Mutating an antibody Fv against a Bacteroidota acylphosphatase-like domain

The target was an acylphosphatase-like domain-containing protein from Bacteroidota: MTTCSMITFHRATYDDGFGFACMQAAYKLGICGRMDYSPFQGVTILAEGEEDNLSAFIDWIIQHAGYINHFSNQQLNRQPFNYKEFDIYRHTA

The starting Fv, with each chain numbered sequentially: VH: EVQLVESGGGLVQPGGSLRLSCAASGFSDEFDKDHWVRQAPGKGLEWVARIMTYRSRTRYADSVKGRFTISADTSKNTAYLQMNSLRAEDTAVYYCSREALFGGRYLDVWGQGTLVTVSS VL: DIQMTQSPSSLSASVGDRVTITCRASQDIDDRLAWYQQKPGKAPKLLIYSADTLQSGVPSRFSGSRSGTDFTLTISSLQPEDFATYYCQQYDNFPYTFGQGTKVEIK

Backbone model:
């Protein structure tokens, strides 16, 4: 069953390869969606996939993000967004 | 290429226990998903259990829940099926199978099967 | 649990015939359906996944299609090596469930 989650958190750095590693983990688990990050709003990930794979992806984020603040995981009660891939979007402000 | 080899099948009395092994060779990653599927003689296929090796995430068919335990040893690239409280209806060829990479969820690699016979 | 109703349970056909096997899911499973071939004494072999995507190395005479919860495996020109039992399987939700199988015999 495909489920959707919104994951938010802040990291001190964004240039340590975490974004690329996150894309690789998403790819391995068949997770589609997007990561948006900005200096002030932090990281927002919209992710969709099979329930067990999505749960594993969220666990992976927690274990590999290093020091993070204000972590939130919200399962969305909606139909899937139908993303075809997992992409990263950087916002300057 | 991934190859799977089952072992551990045999004859066992009702109420007995048996442990099956599924040794994998070839490519492996942290999100490998191994399944057991069984086939009673002359019958169709029945899914039994799955493990995702990442943090040992498991699922079971209702017919085996509480009696069978699936596990994995990632250092040996091997999955196991511990079968307890065996019943005559558990008699089957047990196949291990690996789920497709990249979250595919379908079963693309199969072992040759190992026969379990539960009979007095 | 999702029931997979497969038909026919058996069929006989001649080499060169077009063969169709159908499978119906008891609920919407999107395209999360696979077809397997099993020859006597052998493990199942994946033919098709995602309802209509041919697995690598499978001959192009095999094809799959979907209409709602109805799924079809087609062999466009039956060959002697296609003598086997065919199973559909849903992988949308646990427990994974299989159809009861279709035995294809060559006349």
């Amino acid at each position: 069953m495909t489920t959707c989650s919104m994951i938010t958190f802040h990291r001190a750095t964004y240039d340590d390869g975490f974004g690329f590693a996150c894309m690789q983990a998403a790819y391995k688990l068949g997770i589609c969606g997007r990561m948006d990050y900005s200096p002030f709003q932090g990281v927002t990930i919209l992710a969709e996939g099979e329930e067990d794979n999505l749960s594993a992806f969220i666990d992976w984020i927690i274990q590999h993000a290093g020091y993070i603040n204000h972590f939130s995981n919200q399962q969305l009660n909606r139909q899937p967004f139908n993303y075809k891939e997992f992409d990263i979007y950087r916002h300057t402000a | 290429e991934v190859q799977l080899v089952e072992s551990g099948g045999g004859l066992v009395q009702p109420g007995g226990s048996l442990r099956l092994s599924c040794a994998a060779s070839g490519f492996s990653d942290e999100f490998d998903k191994d399944h057991w599927v069984r086939q009673a003689p002359g019958k169709g296929l029945e899914w039994v259990a799955r493990i995702m090796t990442y943090r040992s995430r498991t699922r079971y068919a209702d017919s085996v829940k509480g009696r069978f335990t699936i596990s994995a040893d990632t250092s040996k690239n091997t999955a196991y099926l511990q079968m307890n409280s065996l019943r005559a209806e558990d008699t089957a060829v047990y196949y291990c199978s690996r789920e497709a990479l990249f979250g595919g969820r379908y079963l693309d690699v199969w072992g040759q099967g190992t026969l379990v016979t539960v009979s007095s | 649990d999702i029931q997979m109703t497969q038909s026919p349970s058996s069929l006989s056909a001649s080499v060169g015939d077009r063969v169709t096997i159908t499978c119906r899911a008891s609920q919407d499973i999107d395209d999360r359906l696979a077809w397997y071939q099993q020859k006597p004494g052998k493990a199942p072999k994946l033919l098709i996944y995602s309802a209509d995507t041919l697995q690598s190395g499978v001959p192009s005479r095999f094809s799959g299609s979907r209409s709602g919860t109805d799924f079809t495996l087609t062999i466009s020109s039956l060959q002697p090596e296609d003598f086997a039992t065919y199973y559909c399987q849903q992988y949308d939700n646990f427990p994974y469930t299989f159809g009861q199988g279709t035995k294809v015999e060559i006349k």

Every structure and binding outcome described here was computed rather than measured.

Upon heavy-chain R57K+F102V and light-chain F94W, the complex was predicted to form less readily. Heavy-chain Arg57 had paired with target Asp59, whereas the lysine lay against Asp52 without a salt bridge. Val102 still met target Tyr27, and light-chain Trp94 gained a hydrogen bond to target Glu50. New salt bridges appeared elsewhere, but heavy-chain Lys33 and Tyr54 lost hydrogen bonds. No single mutation could be blamed.

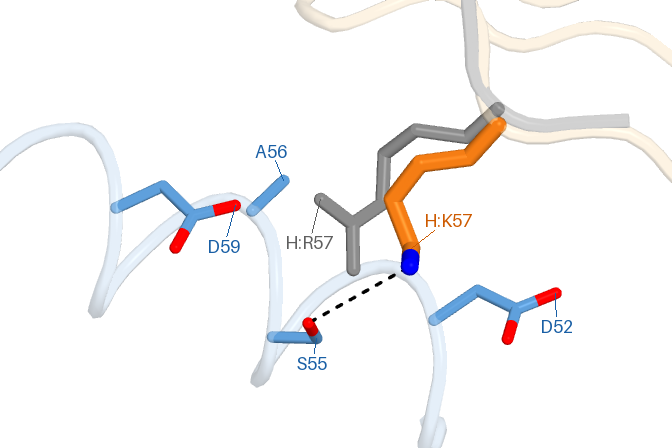
Heavy-chain R57K beside target Asp52, Ser55, Ala56 and Asp59, with the old side chain gray, the new one orange and target residues blue. These views use one predicted model apiece and draw its polar contacts as dashes; a bond that most other predictions lack is treated as absent in the text.

When heavy-chain R59W was applied to the starting design, predicted binding fell sharply, and the complex could not be modelled reliably. Arg59 had formed a salt bridge with target Asp52. A bulky, neutral indole cannot replace that pairing, which suggested that this acidic spot needed a positive partner.

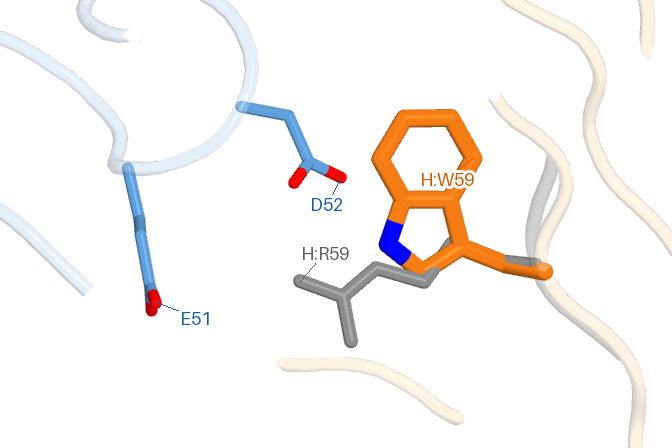
Heavy-chain R59W laid onto the earlier pose, with target Glu51 and Asp52.

In simulations, the heavy-chain F102I candidate was predicted to bind less favorably than the starting design. Isoleucine still rested on target Tyr27, and heavy-chain Asp29 even gained a salt bridge to target Lys28. The contacts alone did not explain the loss, though a flat ring may suit a tyrosine neighbor better than a branched aliphatic group does.

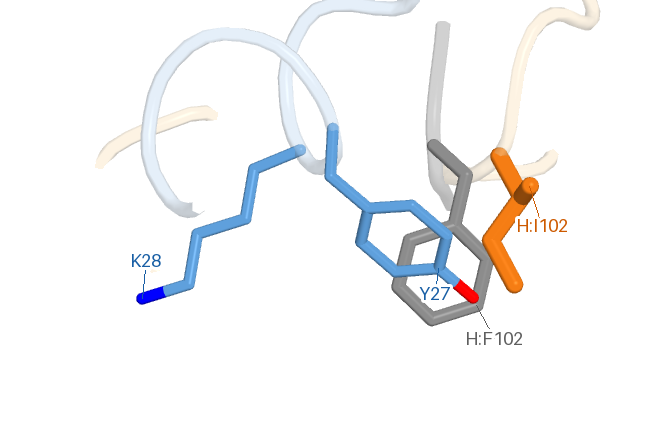
Heavy-chain F102I near target Tyr27 and Lys28.

Swapped into the starting design, heavy-chain E30D+Y54M+F102L severely impaired predicted binding, leaving no trustworthy pose. Glu30 had paired with target Lys28, Tyr54 had lain against Asp59 and Trp60 and hydrogen-bonded to the Trp60 backbone, and Phe102 had met Tyr27. Shortening the acid while removing both rings may have cost too much at once.

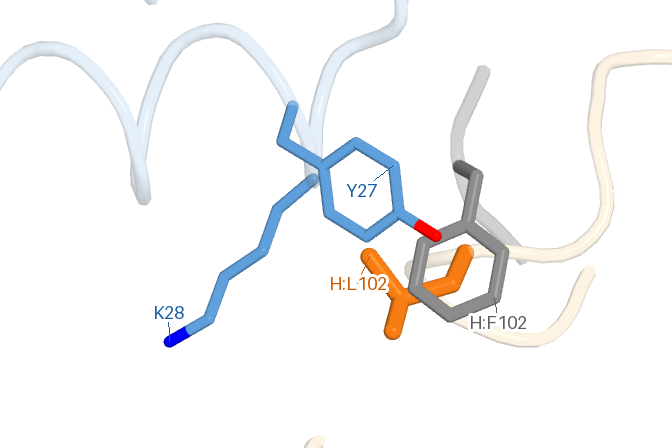
Heavy-chain F102L laid onto the earlier pose, with target Tyr27 and Lys28.

For the heavy-chain R55G candidate, the modelled interface bound better, and this became the best design so far. That was surprising, since Arg55 had a salt bridge to target Asp59 and glycine made no lasting contact. But heavy-chain Arg57 already served Asp59, and heavy-chain Met52 now reached target Asp52. Removing a long, perhaps redundant side chain may have let the CDR-H2 loop settle.

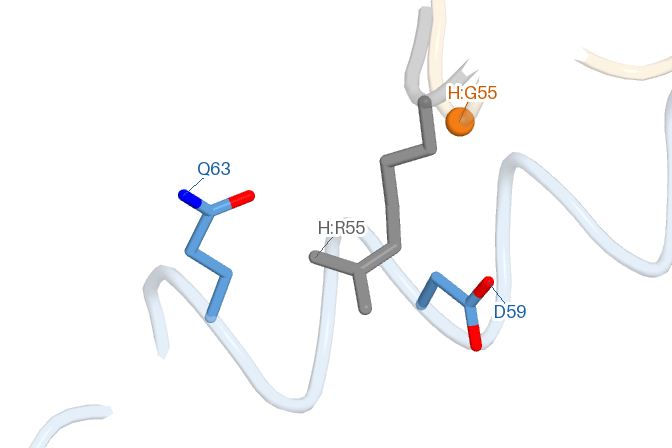
Heavy-chain R55G near target Asp59 and Gln63.

With heavy-chain F31L+Y54F+R59Q added, the complex was predicted to form far less readily, and its arrangement was uncertain. Phe31 had covered target Lys28, Leu29 and Trp60, Tyr54 had been hydrogen-bonding to Gln63, and Arg59 had paired with Asp52. The candidate gave up a ring, a hydroxyl and a charge, any of which could have mattered.

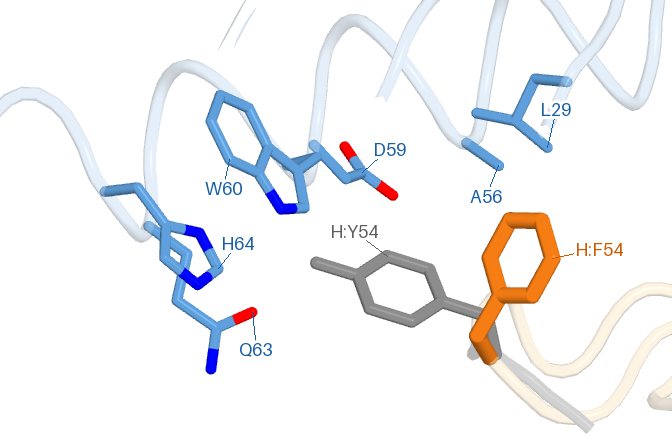
Heavy-chain Y54F laid onto the earlier pose, with target Leu29, Ala56, Asp59, Trp60, Gln63 and His64.

When heavy-chain R105T was applied, computed binding stayed about flat, and the mutation was not kept. Arg105 had leaned on target Glu50 without forming a salt bridge, and threonine made the same kind of contact. The position apparently needed neither length nor charge.

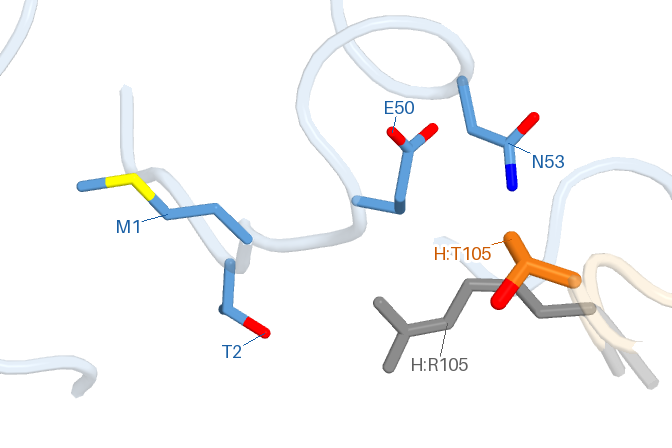
Heavy-chain R105T near target Met1, Thr2, Glu50 and Asn53.

In simulations, the candidate with heavy-chain M52Q+R59Y and light-chain D92Q was computed to bind far less favorably than the best design so far, and no dependable pose emerged. Heavy-chain Met52 had nestled against target Asp52, Asn53 and Ala56, while light-chain Asp92 had a backbone hydrogen bond to target Met1. Losing the Arg59 salt bridge was again a likely cause, though a polar glutamine at heavy-chain 52 could have contributed.

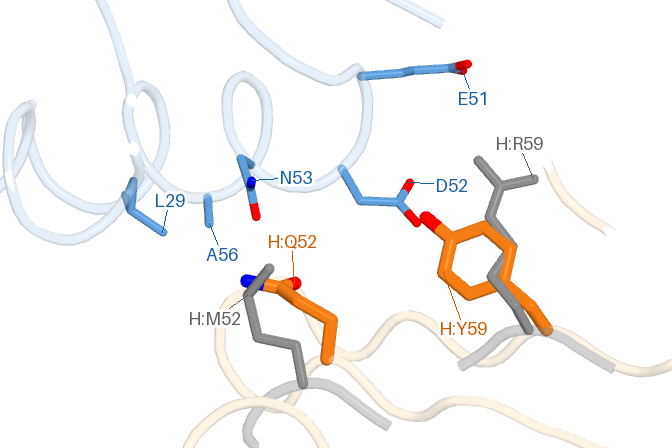
Heavy-chain M52Q+R59Y laid onto the earlier pose, with target Leu29, Glu51, Asp52, Asn53 and Ala56.

Swapped into the best design so far, heavy-chain M52F+R105T+D108A boosted predicted binding, and all three were carried forward. Phe52 kept target Asp52 and Ala56 and traded Asn53 for Leu29, a sensible neighbor for a hydrophobic ring. Thr105 stayed on Glu50, and position 108 had no stable contact before or after. The heavy-chain Gly103 backbone gained a hydrogen bond to target Asn53, while Arg57 loosened on Ser55. Phe52 was a plausible contributor, but its effect was not isolated.

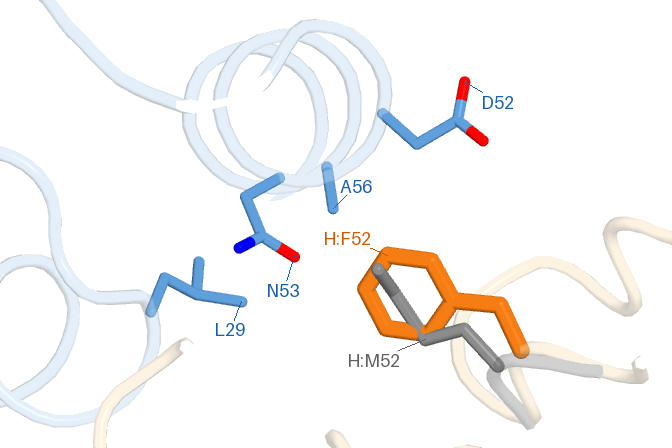
Heavy-chain M52F among target Leu29, Asp52, Asn53 and Ala56.

For heavy-chain D29L+R50I with light-chain F94Y, the interface was predicted to bind much worse and could not be placed with confidence. Heavy-chain Asp29 and light-chain Phe94 had only grazed target Lys28 and Asp52, respectively. Heavy-chain Arg50, however, had a salt bridge to Asp52 that isoleucine cannot make, so R50I was the main suspect.

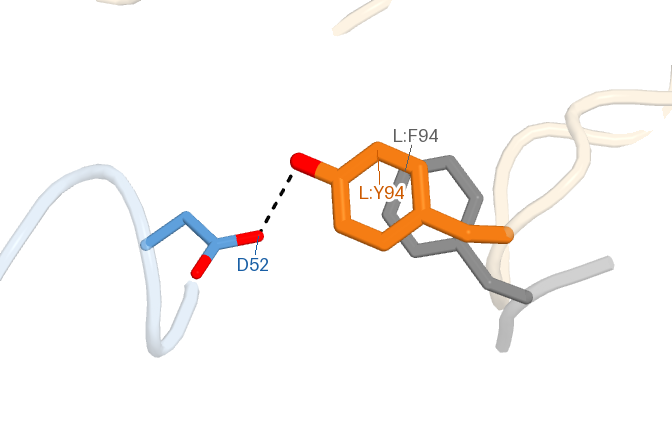
Light-chain F94Y near target Asp52.

Upon heavy-chain R57K alone, the modelled complex formed about as readily, and the mutation was set aside. Lysine kept the hydrogen bond to target Ser55 and the salt bridge to Asp59, although it no longer lay against Ala56 and heavy-chain Phe52 slipped off Leu29. Either basic residue seemed adequate here.

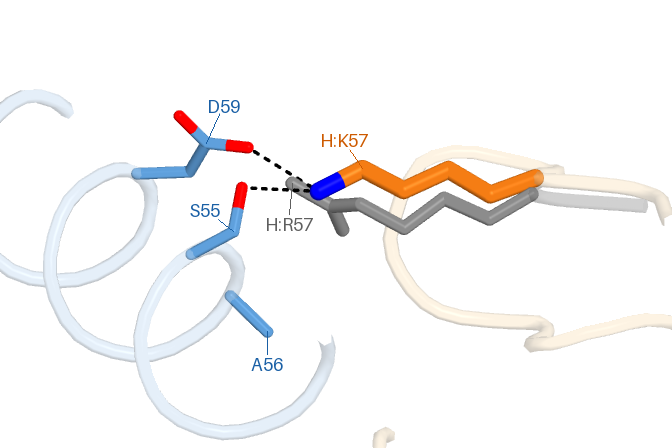
Heavy-chain R57K beside target Ser55, Ala56 and Asp59.

When heavy-chain F31L and light-chain N93D+F94Y were applied, predicted binding dropped steeply, with no credible pose. The light-chain positions had made little or no contact, whereas Phe31 had spanned target Lys28, Leu29 and Trp60. Leucine may have been too small for that patch, though an added acid near an acidic target surface could also have hurt.

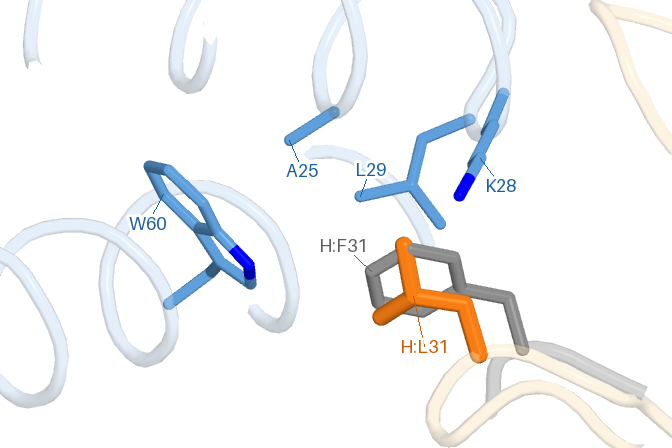
Heavy-chain F31L near target Ala25, Lys28, Leu29 and Trp60.

In simulations, the heavy-chain F31W candidate was predicted to bind less favorably than the best design so far. Tryptophan touched target Lys28, Leu29 and Trp60 just as phenylalanine had, and heavy-chain Arg57 regained its fuller contact with target Ser55. Nothing in these contacts accounted for the decline; perhaps the larger ring fitted less comfortably.

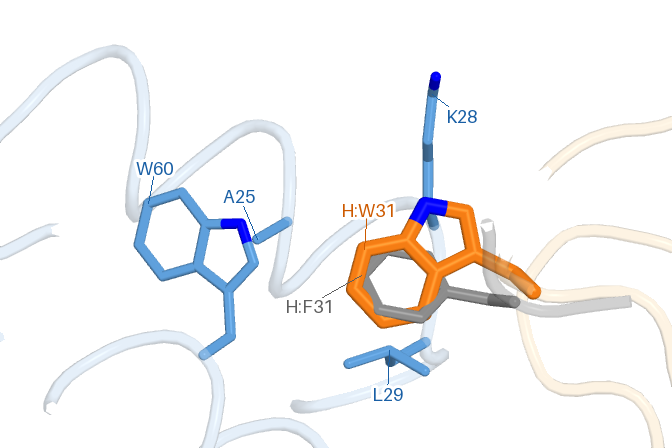
Heavy-chain F31W near target Ala25, Lys28, Leu29 and Trp60.

Introduced on its own, heavy-chain F102V impaired predicted binding. Where phenylalanine had rested on target Tyr27, valine only brushed Tyr27 and Lys28. Heavy-chain Gly103 lost its backbone hydrogen bonds to target Lys28 and Asn53, and Thr105 left Glu50. New salt bridges from heavy-chain Asp29 and Arg59 did not compensate. Together with the isoleucine result, this suggested that the ring helped seat CDR-H3 in a way branched side chains could not.

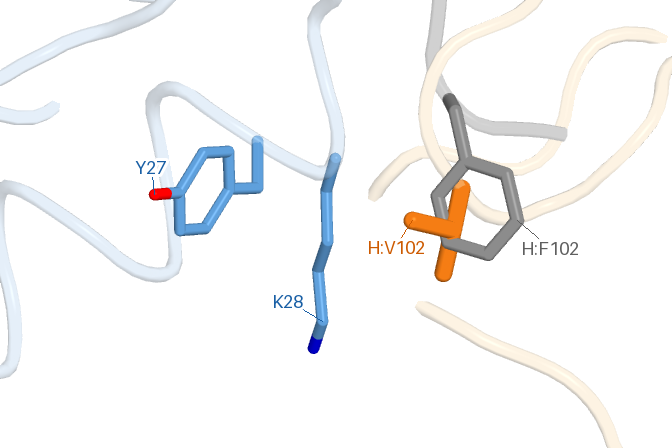
Heavy-chain F102V near target Tyr27 and Lys28.

For the heavy-chain D34Y+G55N+R57K candidate, the computed interface bound better, and it became the best design so far. Lys57 left arginine's partners, target Ser55, Ala56 and Asp59, and formed a salt bridge with Asp52. Asn55 lightly touched Ala56 and Asp59, and Tyr34, like the aspartate before it, made no persistent contact. Since R57K alone had been neutral, the gain presumably required at least one companion mutation, perhaps by steering the lysine toward Asp52.

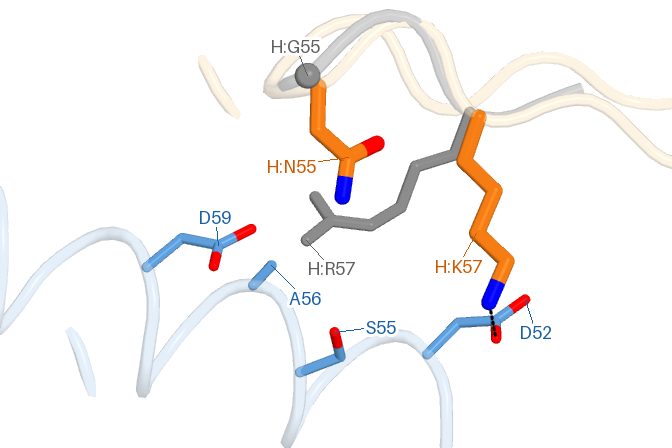
Heavy-chain G55N+R57K beside target Asp52, Ser55, Ala56 and Asp59.

Upon heavy-chain K33Q+Y54F+G103N, the complex was predicted to form far less readily. Gln33 preserved lysine's hydrogen bond to target Asn53 but not its charge. Phe54 lay against more target residues than tyrosine had, yet could not hydrogen-bond to Gln63. Asn103 merely skimmed target Gly30, losing glycine's backbone bonds to Lys28 and Asn53, possibly because the loop had no room for a side chain. New contacts from heavy-chain Asp29 and Phe31 did not offset these changes, whose individual costs remained unknown.

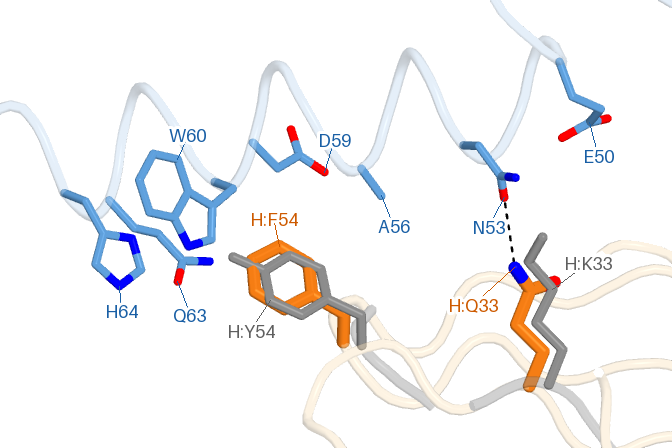
Heavy-chain K33Q+Y54F with target Glu50, Asn53, Ala56, Asp59, Trp60, Gln63 and His64.

The best design overall carried heavy-chain D34Y+M52F+R55N+R57K+R105T+D108A and an unchanged light chain. It was predicted to bind far better than the start, with a confidently modelled interface: VH: EVQLVESGGGLVQPGGSLRLSCAASGFSDEFDKYHWVRQAPGKGLEWVARIFTYNSKTRYADSVKGRFTISADTSKNTAYLQMNSLRAEDTAVYYCSREALFGGTYLAVWGQGTLVTVSS VL: DIQMTQSPSSLSASVGDRVTITCRASQDIDDRLAWYQQKPGKAPKLLIYSADTLQSGVPSRFSGSRSGTDFTLTISSLQPEDFATYYCQQYDNFPYTFGQGTKVEIK

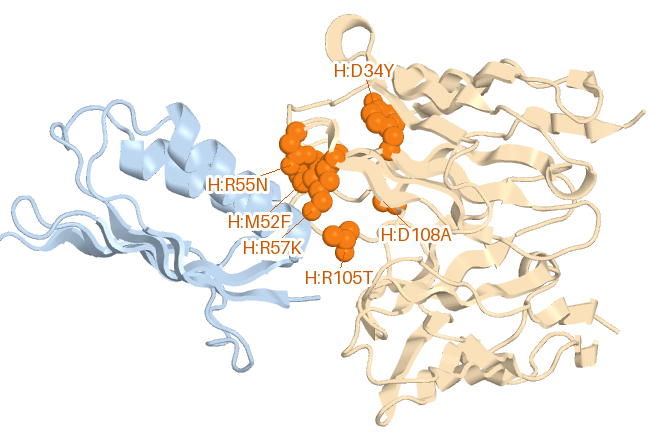
The final complex, with the target pale blue, the binder pale orange and side chains that differ from the start as orange spheres.

The predictions favored positive charge around target Asp52, supplied by heavy-chain Arg50, Lys57 and Arg59. Every candidate that replaced Arg50 or Arg59 fared far worse, although only R59W was tested alone. Beside that cluster, they favored heavy-chain aromatics on the target's helices: Phe31 on Lys28 and Leu29, Phe52 on Asp52 and Ala56, and Tyr54 on Ala56 and Trp60, with a hydrogen bond to Gln63.

They also favored keeping heavy-chain Phe102 and Gly103, whose backbones in the final model bonded to target Gly30, Lys28 and Asn53. Heavy-chain Lys33 bonded to Asn53 as well, while light-chain Arg32 and the Asp92 backbone held the target's N-terminus. Heavy-chain 105 tolerated a small residue, and 55 did better without arginine. The changes to avoid, on these predictions, were neutralizing the Asp52 partners, resizing heavy-chain Phe31, putting branched aliphatics at 102 and, less certainly, replacing Tyr54 or Gly103.